Designing a nanobody against RimP

The target is ribosome maturation factor RimP from Intrasporangiaceae.

Target sequence: MGSDQDILEQVSDALGDDFTVAAVAVTPAGKRRVARITVERPVADPVGDTPVEPLTLDEIADATRLVSDALDASDVMGSQPYTLEVSTPGTDRPLTEPMHFRRTVGRLVEVTLRGSAADGLAPQGAKGDGTQVTGRVLATTADGVDLHVKGTKRSAPHTQHIPFAEISKGVAQVEFTRPDTTPAPGETED

Starting nanobody, numbered sequentially rather than by an antibody scheme: DVQLVESGGGLVQPGGSLRLSCAASGFTSGLDVQGWFRQAPGKEREFIGAILVDRGIPFYAVSVKGRFTISRDNSKNTLYLQMNSLRPEDTAVYYCAAIARVSSISDEKYMYWGQGTLVTVSS

Here is the predicted structure of the unmutated complex.
């Protein structure tokens, strides 16, 4: 029976450049094991200004087949039965690394800022430790994230650059979307 | 004529359980994938989970990990969603979706949708 790292290597080799393994976990579930593999769209560069689309149902199905084939061809799971579950990260994952923010380009995020311990070096728009800034991610750079902050009656819309060093965490925000983007029941959609 | 028909929605208290069904018919070459999505009012449609029909392997969104289980009765061509430990944020219209098996490599794959079934989680 292989370790989670051995499983990670086998699955990553099989997925190649088409998918990225975000997590591997093998846990007991009664008399069998559950192997949970989290996959996501590969992104090579944490710097960028183009949106990263979520995996489609077809893509997740393809990744699941590749994972299943890789585990069946390998001895990494041993001879005992297991259940395979493949997952994709949700949009509500805390954003704590540059790559997390990279994947949110085009989306509305709320950034929670670190306070400055010494002299109150809060970024523009910050009001102290734990202050939150909400904006649409325009791009990530080597040192931070660029947000478009919507205007109010008292402030104009503007671009706010926030260094990653000043970020405690980010959270993608739920946006109220038009219901007419929902496919009609029974219609074919690619 | 292809059809996906969801059933089993309703009102349930937080912490409760509910089982949804999706009966598929008319797919002459069979199904490749059958799954569940949901959409709460004013929110984007959210993937829940699906199953590879030929292998019986499920895959899930991380948000429902450990609470929802997908299974399929191949003799009835029916997909199930067992929802446990329901929370108010699980309130949504739940849609069945499927990708039909294609008979040729050159055939396009299409996603088909059911009409939806409402699940309300409220005290």
């Amino acid at each position: 029976m292989g370790s989670d790292q051995d499983i990670l290597e086998q699955v990553s080799d099989a997925l190649g450049d088409d998918f990225t393994v975000a997590a591997v976990a093998v846990t007991p579930a009664g008399k069998r094991r559950v192997a949970r593999i989290t996959v996501e769209r590969p992104v090579a560069d944490p710097v960028g200004d183009t949106p990263v689309e979520p995996l489609t149902l077809d893509e997740i199905a393809d990744a699941t087949r590749l994972v299943s084939d890789a585990l069946d061809a390998s001895d990494v799971m041993g001879s005992q039965p297991y259940t395979l579950e493949v997952s994709t990260p949700g949009t509500d994952r805390p954003l704590t690394e540059p790559m997390h923010f990279r994947r949110t380009v085009g989306r509305l995020v709320e950034v929670t800022l670190r306070g400055s311990a010494a002299d109150g070096l809060a970024p523009q728009g910050a009001k102290g430790d734990g202050t939150q800034v909400t904006g649409r991610v325009l791009a990530t750079t080597a040192d931070g994230v660029d947000l478009h902050v919507k205007g109010t009656k008292r402030s104009a819309p503007h671009t706010q650059h926030i260094p990653f060093a000043e970020i405690s965490k980010g959270v993608a925000q739920v946006e109220f979307t038009r219901p007419d983007t929902t496919p009609a029941p029974g219609e074919t959609e690619d | 004529d292809v059809q996906l028909v969801e059933s089993g929605g309703g009102l349930v208290q937080p912490g409760g359980s509910l089982r949804l069904s999706c009966a598929a018919s008319g797919f002459t070459s069979g199904l490749d994938v059958q799954g569940w999505f949901r959409q709460a009012p004013g929110k984007e449609r959210e993937f829940i989970g699906a199953i590879l029909v030929d292998r019986g392997i499920p895959f899930y969104a991380v948000s429902v990990k450990g609470r929802f289980t997908i299974s399929r009765d191949n003799s009835k061509n029916t997909l199930y969603l067992q929802m446990n430990s329901l929370r108010p944020e699980d309130t949504a219209v739940y849609y069945c979706a499927a990708i039909a098996r294609v008979s040729s490599i050159s055939d396009e794959k299409y996603m088909y949708w059911g009409q939806g079934t409402l699940v309300t989680v409220s005290s």

All structures here are computed, and every verdict on binding comes from a prediction of the interface rather than a measurement.

Step 1. A50W/R55G changes the binder's CDR2. A50 only grazes target L57, while R55 lies against target R65, hydrogen-bonds to S68 and forms a salt bridge with D69. The variant ranks lower than the starting design and is dropped. It has no reliable pose, but glycine cannot make arginine's side-chain contacts, and tryptophan may crowd the target helix.

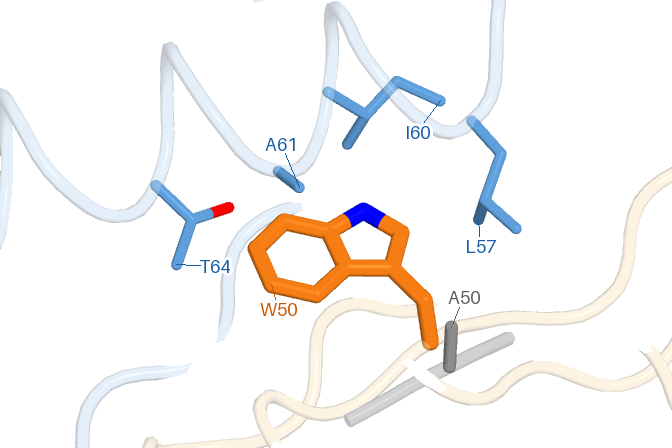
A50W overlaid on the earlier pose, with the old side chain gray, the new one orange, and target L57, I60, A61 and T64 blue. The close-ups each come from a single predicted structure, whose polar contacts are dashed; some don't hold up in repeat predictions, and the text doesn't count them.

Step 2. In S29G/L31I/P58A/M111D, binder S29 and L31 have no steady contacts and P58 brushes the target's L84–V86 strand. Binder M111 touches target L57 and makes a backbone hydrogen bond with E189. Predicted binding is reduced. The new contacts are uncertain, though placing a charged aspartate beside a leucine could be costly.

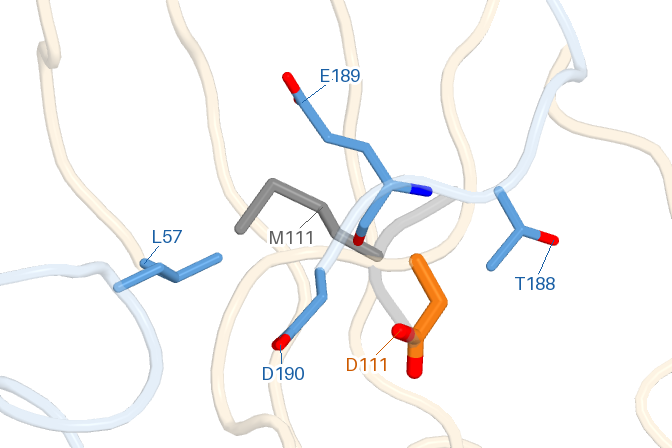
M111D overlaid on the earlier pose, near target L57, T188 and E189.

Step 3. D54W/R55K replaces binder D54, which skims target R65, and R55, the partner of target S68 and D69. This pair comes out behind in the prediction, without a dependable pose. Lysine keeps the charge but may not reproduce arginine's hydrogen bonds; replacing an acid near target R65 could matter too.

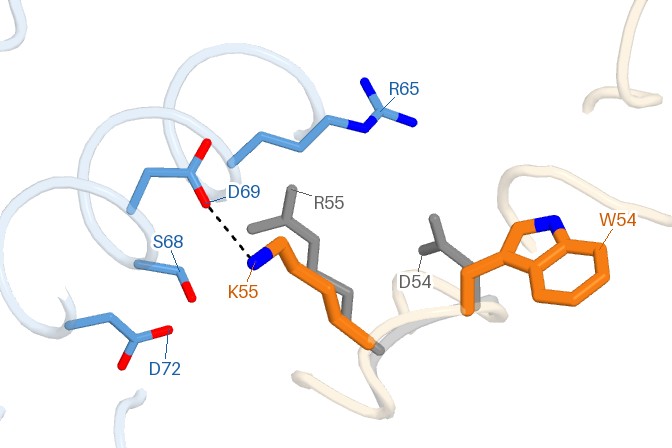
D54W/R55K with target R65, S68, D69 and D72.

Step 4. V33Y/M111H alters two binder residues, in CDR1 and CDR3, that both rest on target L57. The combination is predicted to impair binding. No trustworthy structure emerges, so it is only an inference that rigid, more polar rings fit poorly around this leucine.

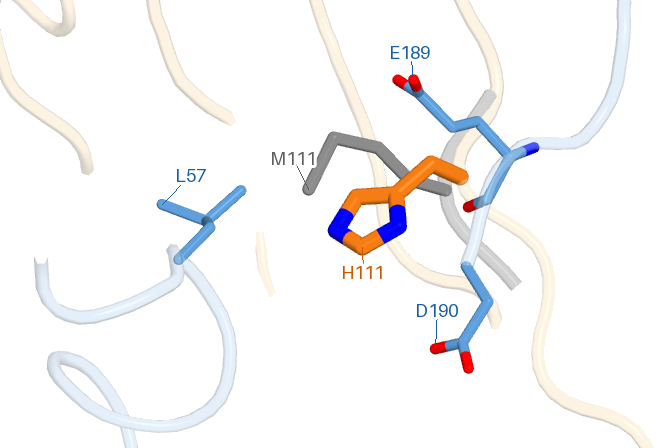
M111H superimposed on the earlier pose, with target L57, E189 and D190.

Step 5. D54N/R55L returns to the binder pair facing target R65, S68 and D69. The modelled interface deteriorates, and the binder's placement is unclear. Both changes remove a charge, which plausibly spoils the match to a helix carrying both an arginine and an aspartate.

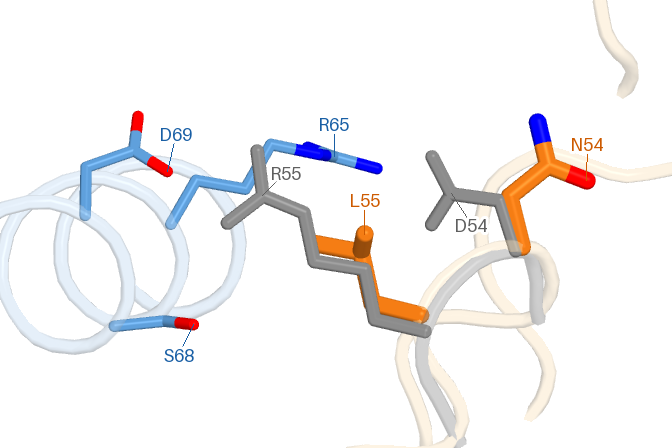
D54N/R55L laid onto the earlier pose, beside target R65, S68 and D69.

Step 6. A50L/F59M/Y110K involves binder A50, at the edge of target L57; F59, spread across target L57, I60, A61, T64 and V86; and Y110, against target T188. The variant ranks lower. Its geometry is unresolved, and altered packing on the largely hydrophobic patch cannot be separated from the effect of the added lysine.

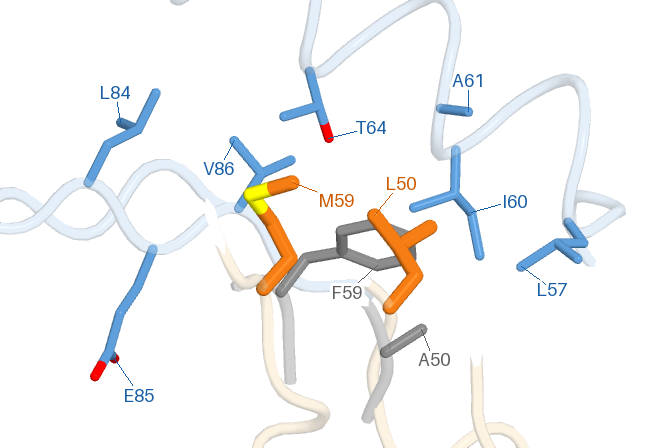
A50L/F59M with target L57, I60, A61, T64 and V86.

Step 7. D54Y/F59L changes binder D54, in light contact with target R65, and F59, on the hydrophobic patch. Predicted binding is reduced, with no settled pose to inspect. Losing the acid or reshaping the side chain on the patch might each be responsible.

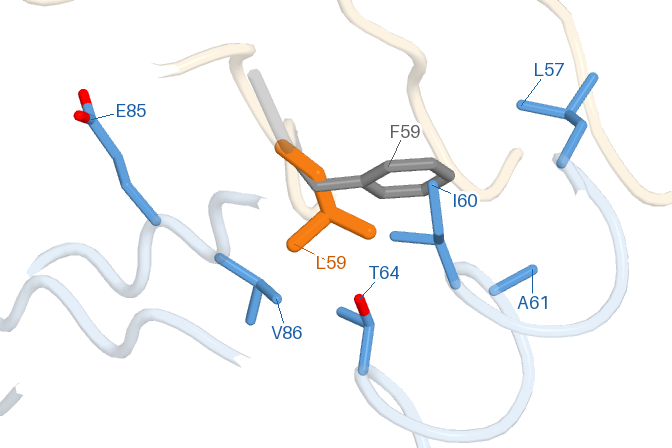
F59L overlaid on the earlier pose, among target L57, I60, A61, T64 and V86.

Step 8. R55S/F59L exchanges the binder arginine that reaches target S68 and D69 and the phenylalanine lying between the target's helix and strand. It comes out behind in the prediction. Contacts cannot be assigned, but serine cannot form the salt bridge, so F59L need not be the cause.

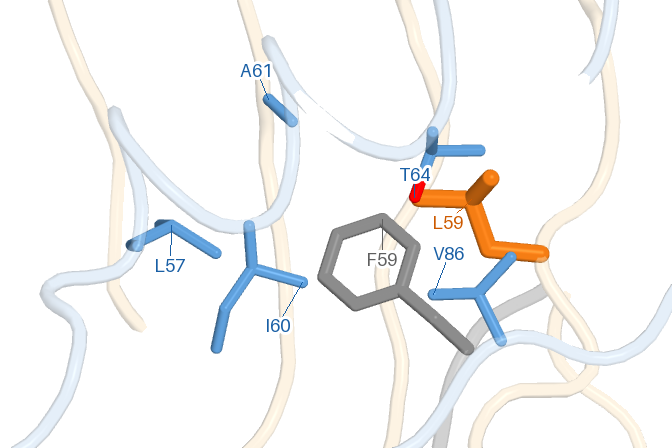
F59L with target L57, I60, A61, T64 and V86.

Step 9. D32E/R55S/Y110F affects two salt bridges, binder D32 to target R65 and binder R55 to target D69, plus binder Y110's contact with target T188. The variant ranks lower and cannot be placed reliably. Two changes are conservative, making the arginine's loss the likeliest explanation, though it is never tested alone.

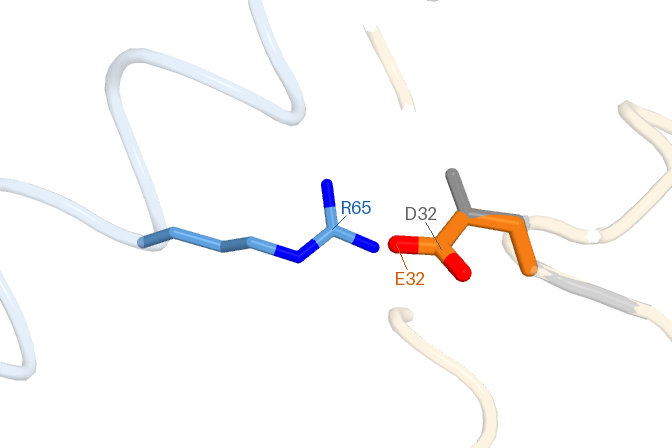
D32E superimposed on the earlier pose, beside target R65.

Step 10. In V33F/P58Y/Y110S, binder V33 touches target L57, P58 borders the target strand, and Y110 meets target T188. The modelled interface deteriorates, leaving the pose in doubt. As in step 4, a ring at position 33 may be too bulky, although losing proline could also disturb the backbone beside the strand.

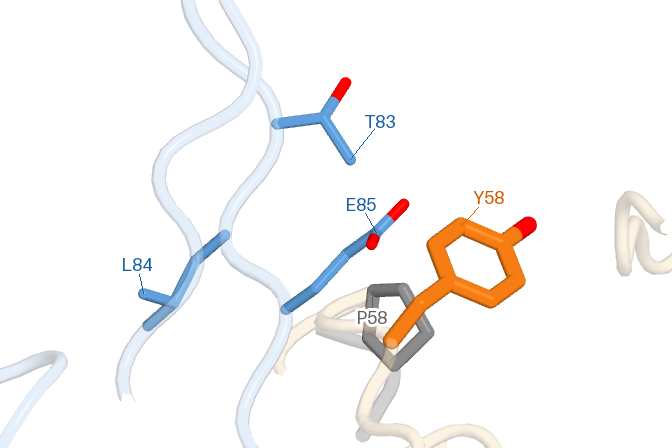
P58Y with target T83, L84 and E85.

Step 11. P58R/I99V/M111Q changes that same binder proline and two CDR3 residues on target L57, of which I99 also touches target D58. These changes are predicted to impair binding. Without a credible pose, one can only suggest that a shorter valine and a polar glutamine cover the leucine less well.

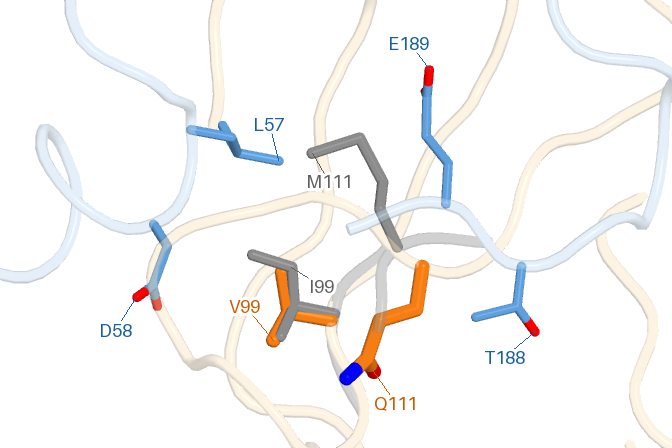
I99V/M111Q laid onto the earlier pose, with target L57, D58, T188 and E189.

Step 12. I99L/Y112D replaces binder I99, against target L57 and D58, and Y112, which scarcely reaches target E187 and T188. Predicted binding is reduced, and the arrangement is uncertain. Leucine's different branching may fit less well, or the target's acidic tail may repel the aspartate.

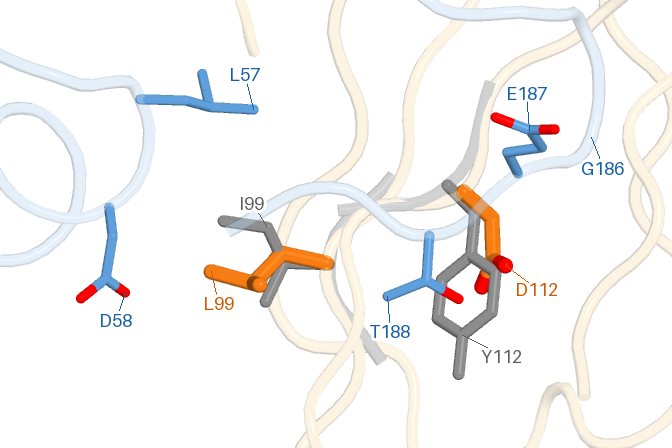
I99L/Y112D overlaid on the earlier pose, near target L57, D58, E187 and T188.

Step 13. F59Y/I99L/Y110W/Y112A alters binder F59 and I99, both touching target L57, and Y110 and Y112, beside the target's tail. It ranks lower, so the start remains the best design so far. No firm pose is available to explain this; a hydroxyl on the hydrophobic patch is one possibility among several.

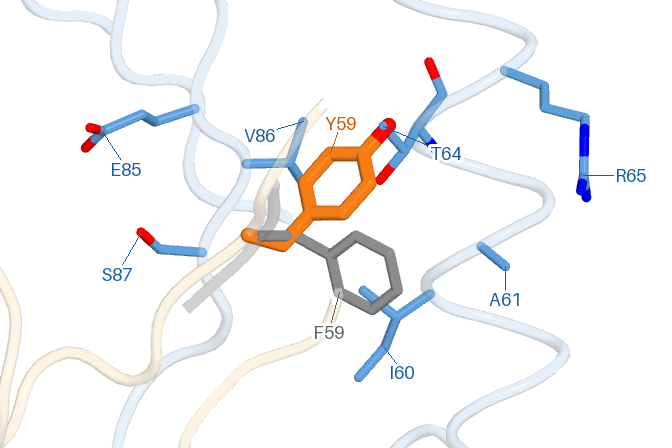
F59Y superimposed on the earlier pose, with target I60, A61, T64 and V86.

Step 14. V33I/R101K changes binder V33, which touches only target L57, and R101, which has no steady contact. Predicted binding is greatly improved, and both changes are carried forward. Binder I33 keeps target L57 and also reaches A61, while K101 makes no lasting contact. Elsewhere, binder I99 loses target D58 and binder Q115 loses target P185. Isoleucine's extra carbon probably fills a small space where the rings of steps 4 and 10 would not fit, though R101K may contribute indirectly.

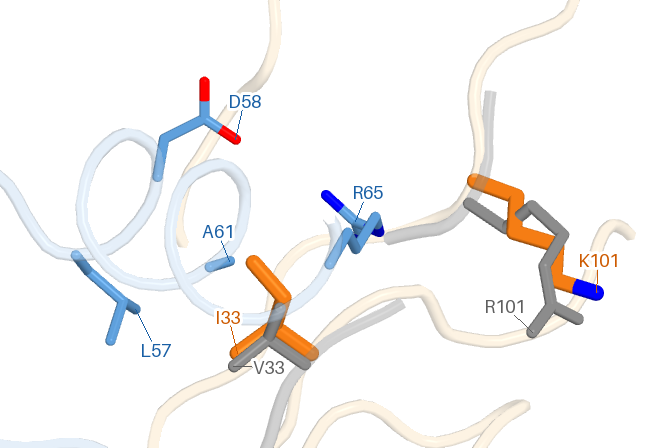
V33I/R101K with target L57, D58, A61 and R65.

Step 15. Q34M/F59V/D107P combines two binder positions lacking steady contacts, Q34 and D107, with F59, which covers target L57, I60, A61, T64 and V86. The variant comes out ahead in the prediction and becomes the best design so far. Binder V59 retains only target I60, T64 and V86, and neither M34 nor P107 engages the target steadily. Binder I99 regains target D58, while binder F47 leaves target L57. These contacts do not readily explain the gain. Valine may suit the strand-like backbone here, or the other changes may steady the binder's loops. Either way, a ring at position 59 is dispensable in this combination.

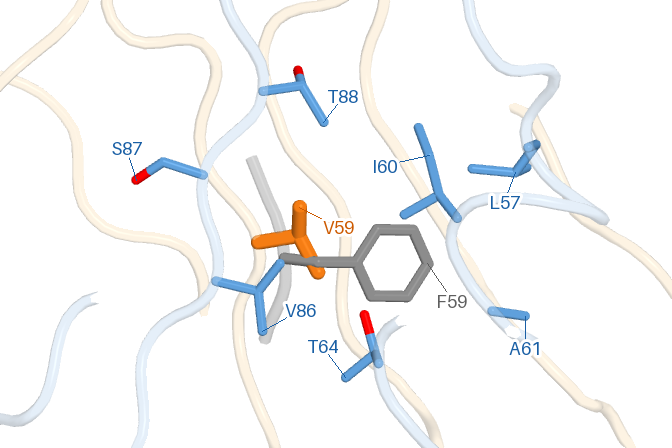
F59V among target L57, I60, A61, T64 and V86.

Step 16. L31I/S104K/I105D/E108D changes one CDR1 and three CDR3 residues of the binder, none in steady contact with the target. It ranks higher than the step 15 design, and all four changes are kept. The new residues form no steady contacts either, so the interface offers no direct explanation; loop shape or surface charge may be involved. L31I also appears in step 2, a reminder that a group's outcome says little about each member.

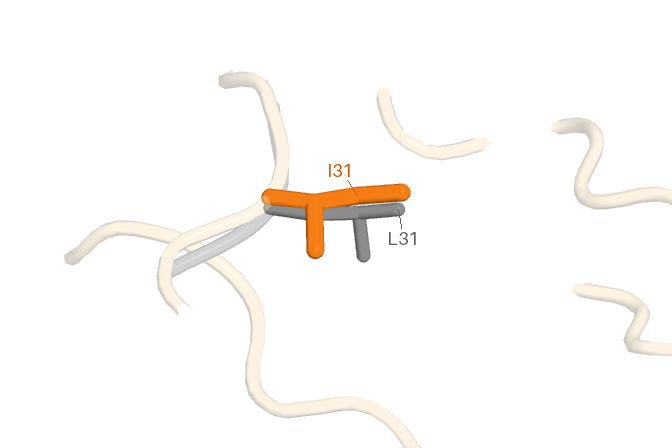
L31I, with no target residue near enough to draw.

Step 17. I33V/V59F/Y110K restores two starting residues and adds a lysine. Binder I33 touches target L57 and A61, V59 touches target I60, T64 and V86, and Y110 by now has no steady contact. The variant comes out far behind in the prediction and is discarded. Binder V33 loses target A61, F59 recovers its broad footprint, F47 returns to target L57, and K110 finds no steady partner. Backbone hydrogen bonds from binder P58 to target V86 and from binder Y60 to target T88 disappear. The ring may hold the strands apart while valine underfills position 33, but neither effect is isolated.

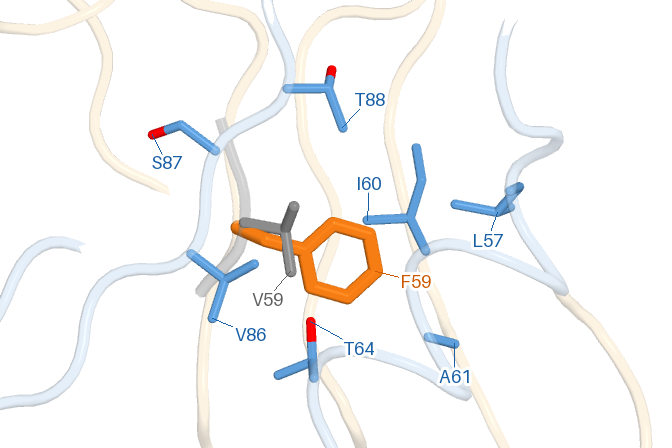
V59F with target L57, I60, A61, T64, V86 and T88.

The best design overall is that of step 16, which carries the changes of steps 14, 15 and 16 and ranks far higher than the start in the prediction.

Final sequence: DVQLVESGGGLVQPGGSLRLSCAASGFTSGIDIMGWFRQAPGKEREFIGAILVDRGIPVYAVSVKGRFTISRDNSKNTLYLQMNSLRPEDTAVYYCAAIAKVSKDSPDKYMYWGQGTLVTVSS

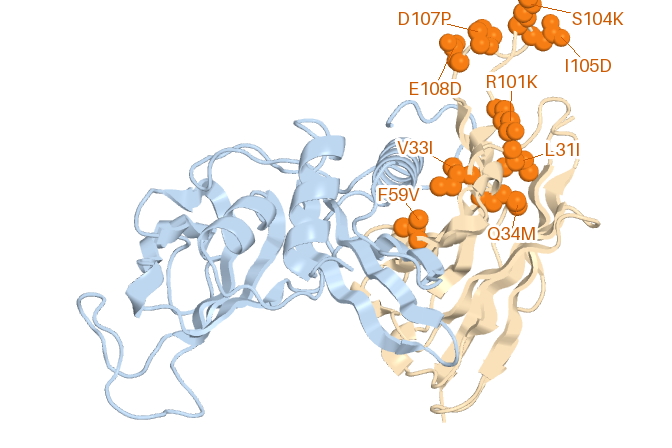
The final complex, with the target pale blue, the binder pale orange and side chains that differ from the start as orange spheres.

The predictions favor a binder that covers the hydrophobic face of the target helix and pairs with the neighboring strand. Binder I33, F37, I99 and M111 surround target L57, while binder F47, L52, I57 and V59 extend the nonpolar cover over target I60, A61, T64, L84 and V86. Branched aliphatic side chains, isoleucine at 33 and valine at 59, feature in the best combination. Binder P58, Y60 and V62 supply backbone hydrogen bonds to target V86 and T88, and preserving these appears more useful than enlarging the side chain at 59.

Around this core, the predictions favor complementary charges: binder acids D32 and D54 for target R65, binder R55 for target S68 and D69, and binder K109 for target D58 and D62. They disfavor variants that replace binder R55 or D54, put an aromatic ring at 33, enlarge A50, reshape I99 or make position 111 polar. Because every change is tested alongside others, these preferences remain inferences from combinations.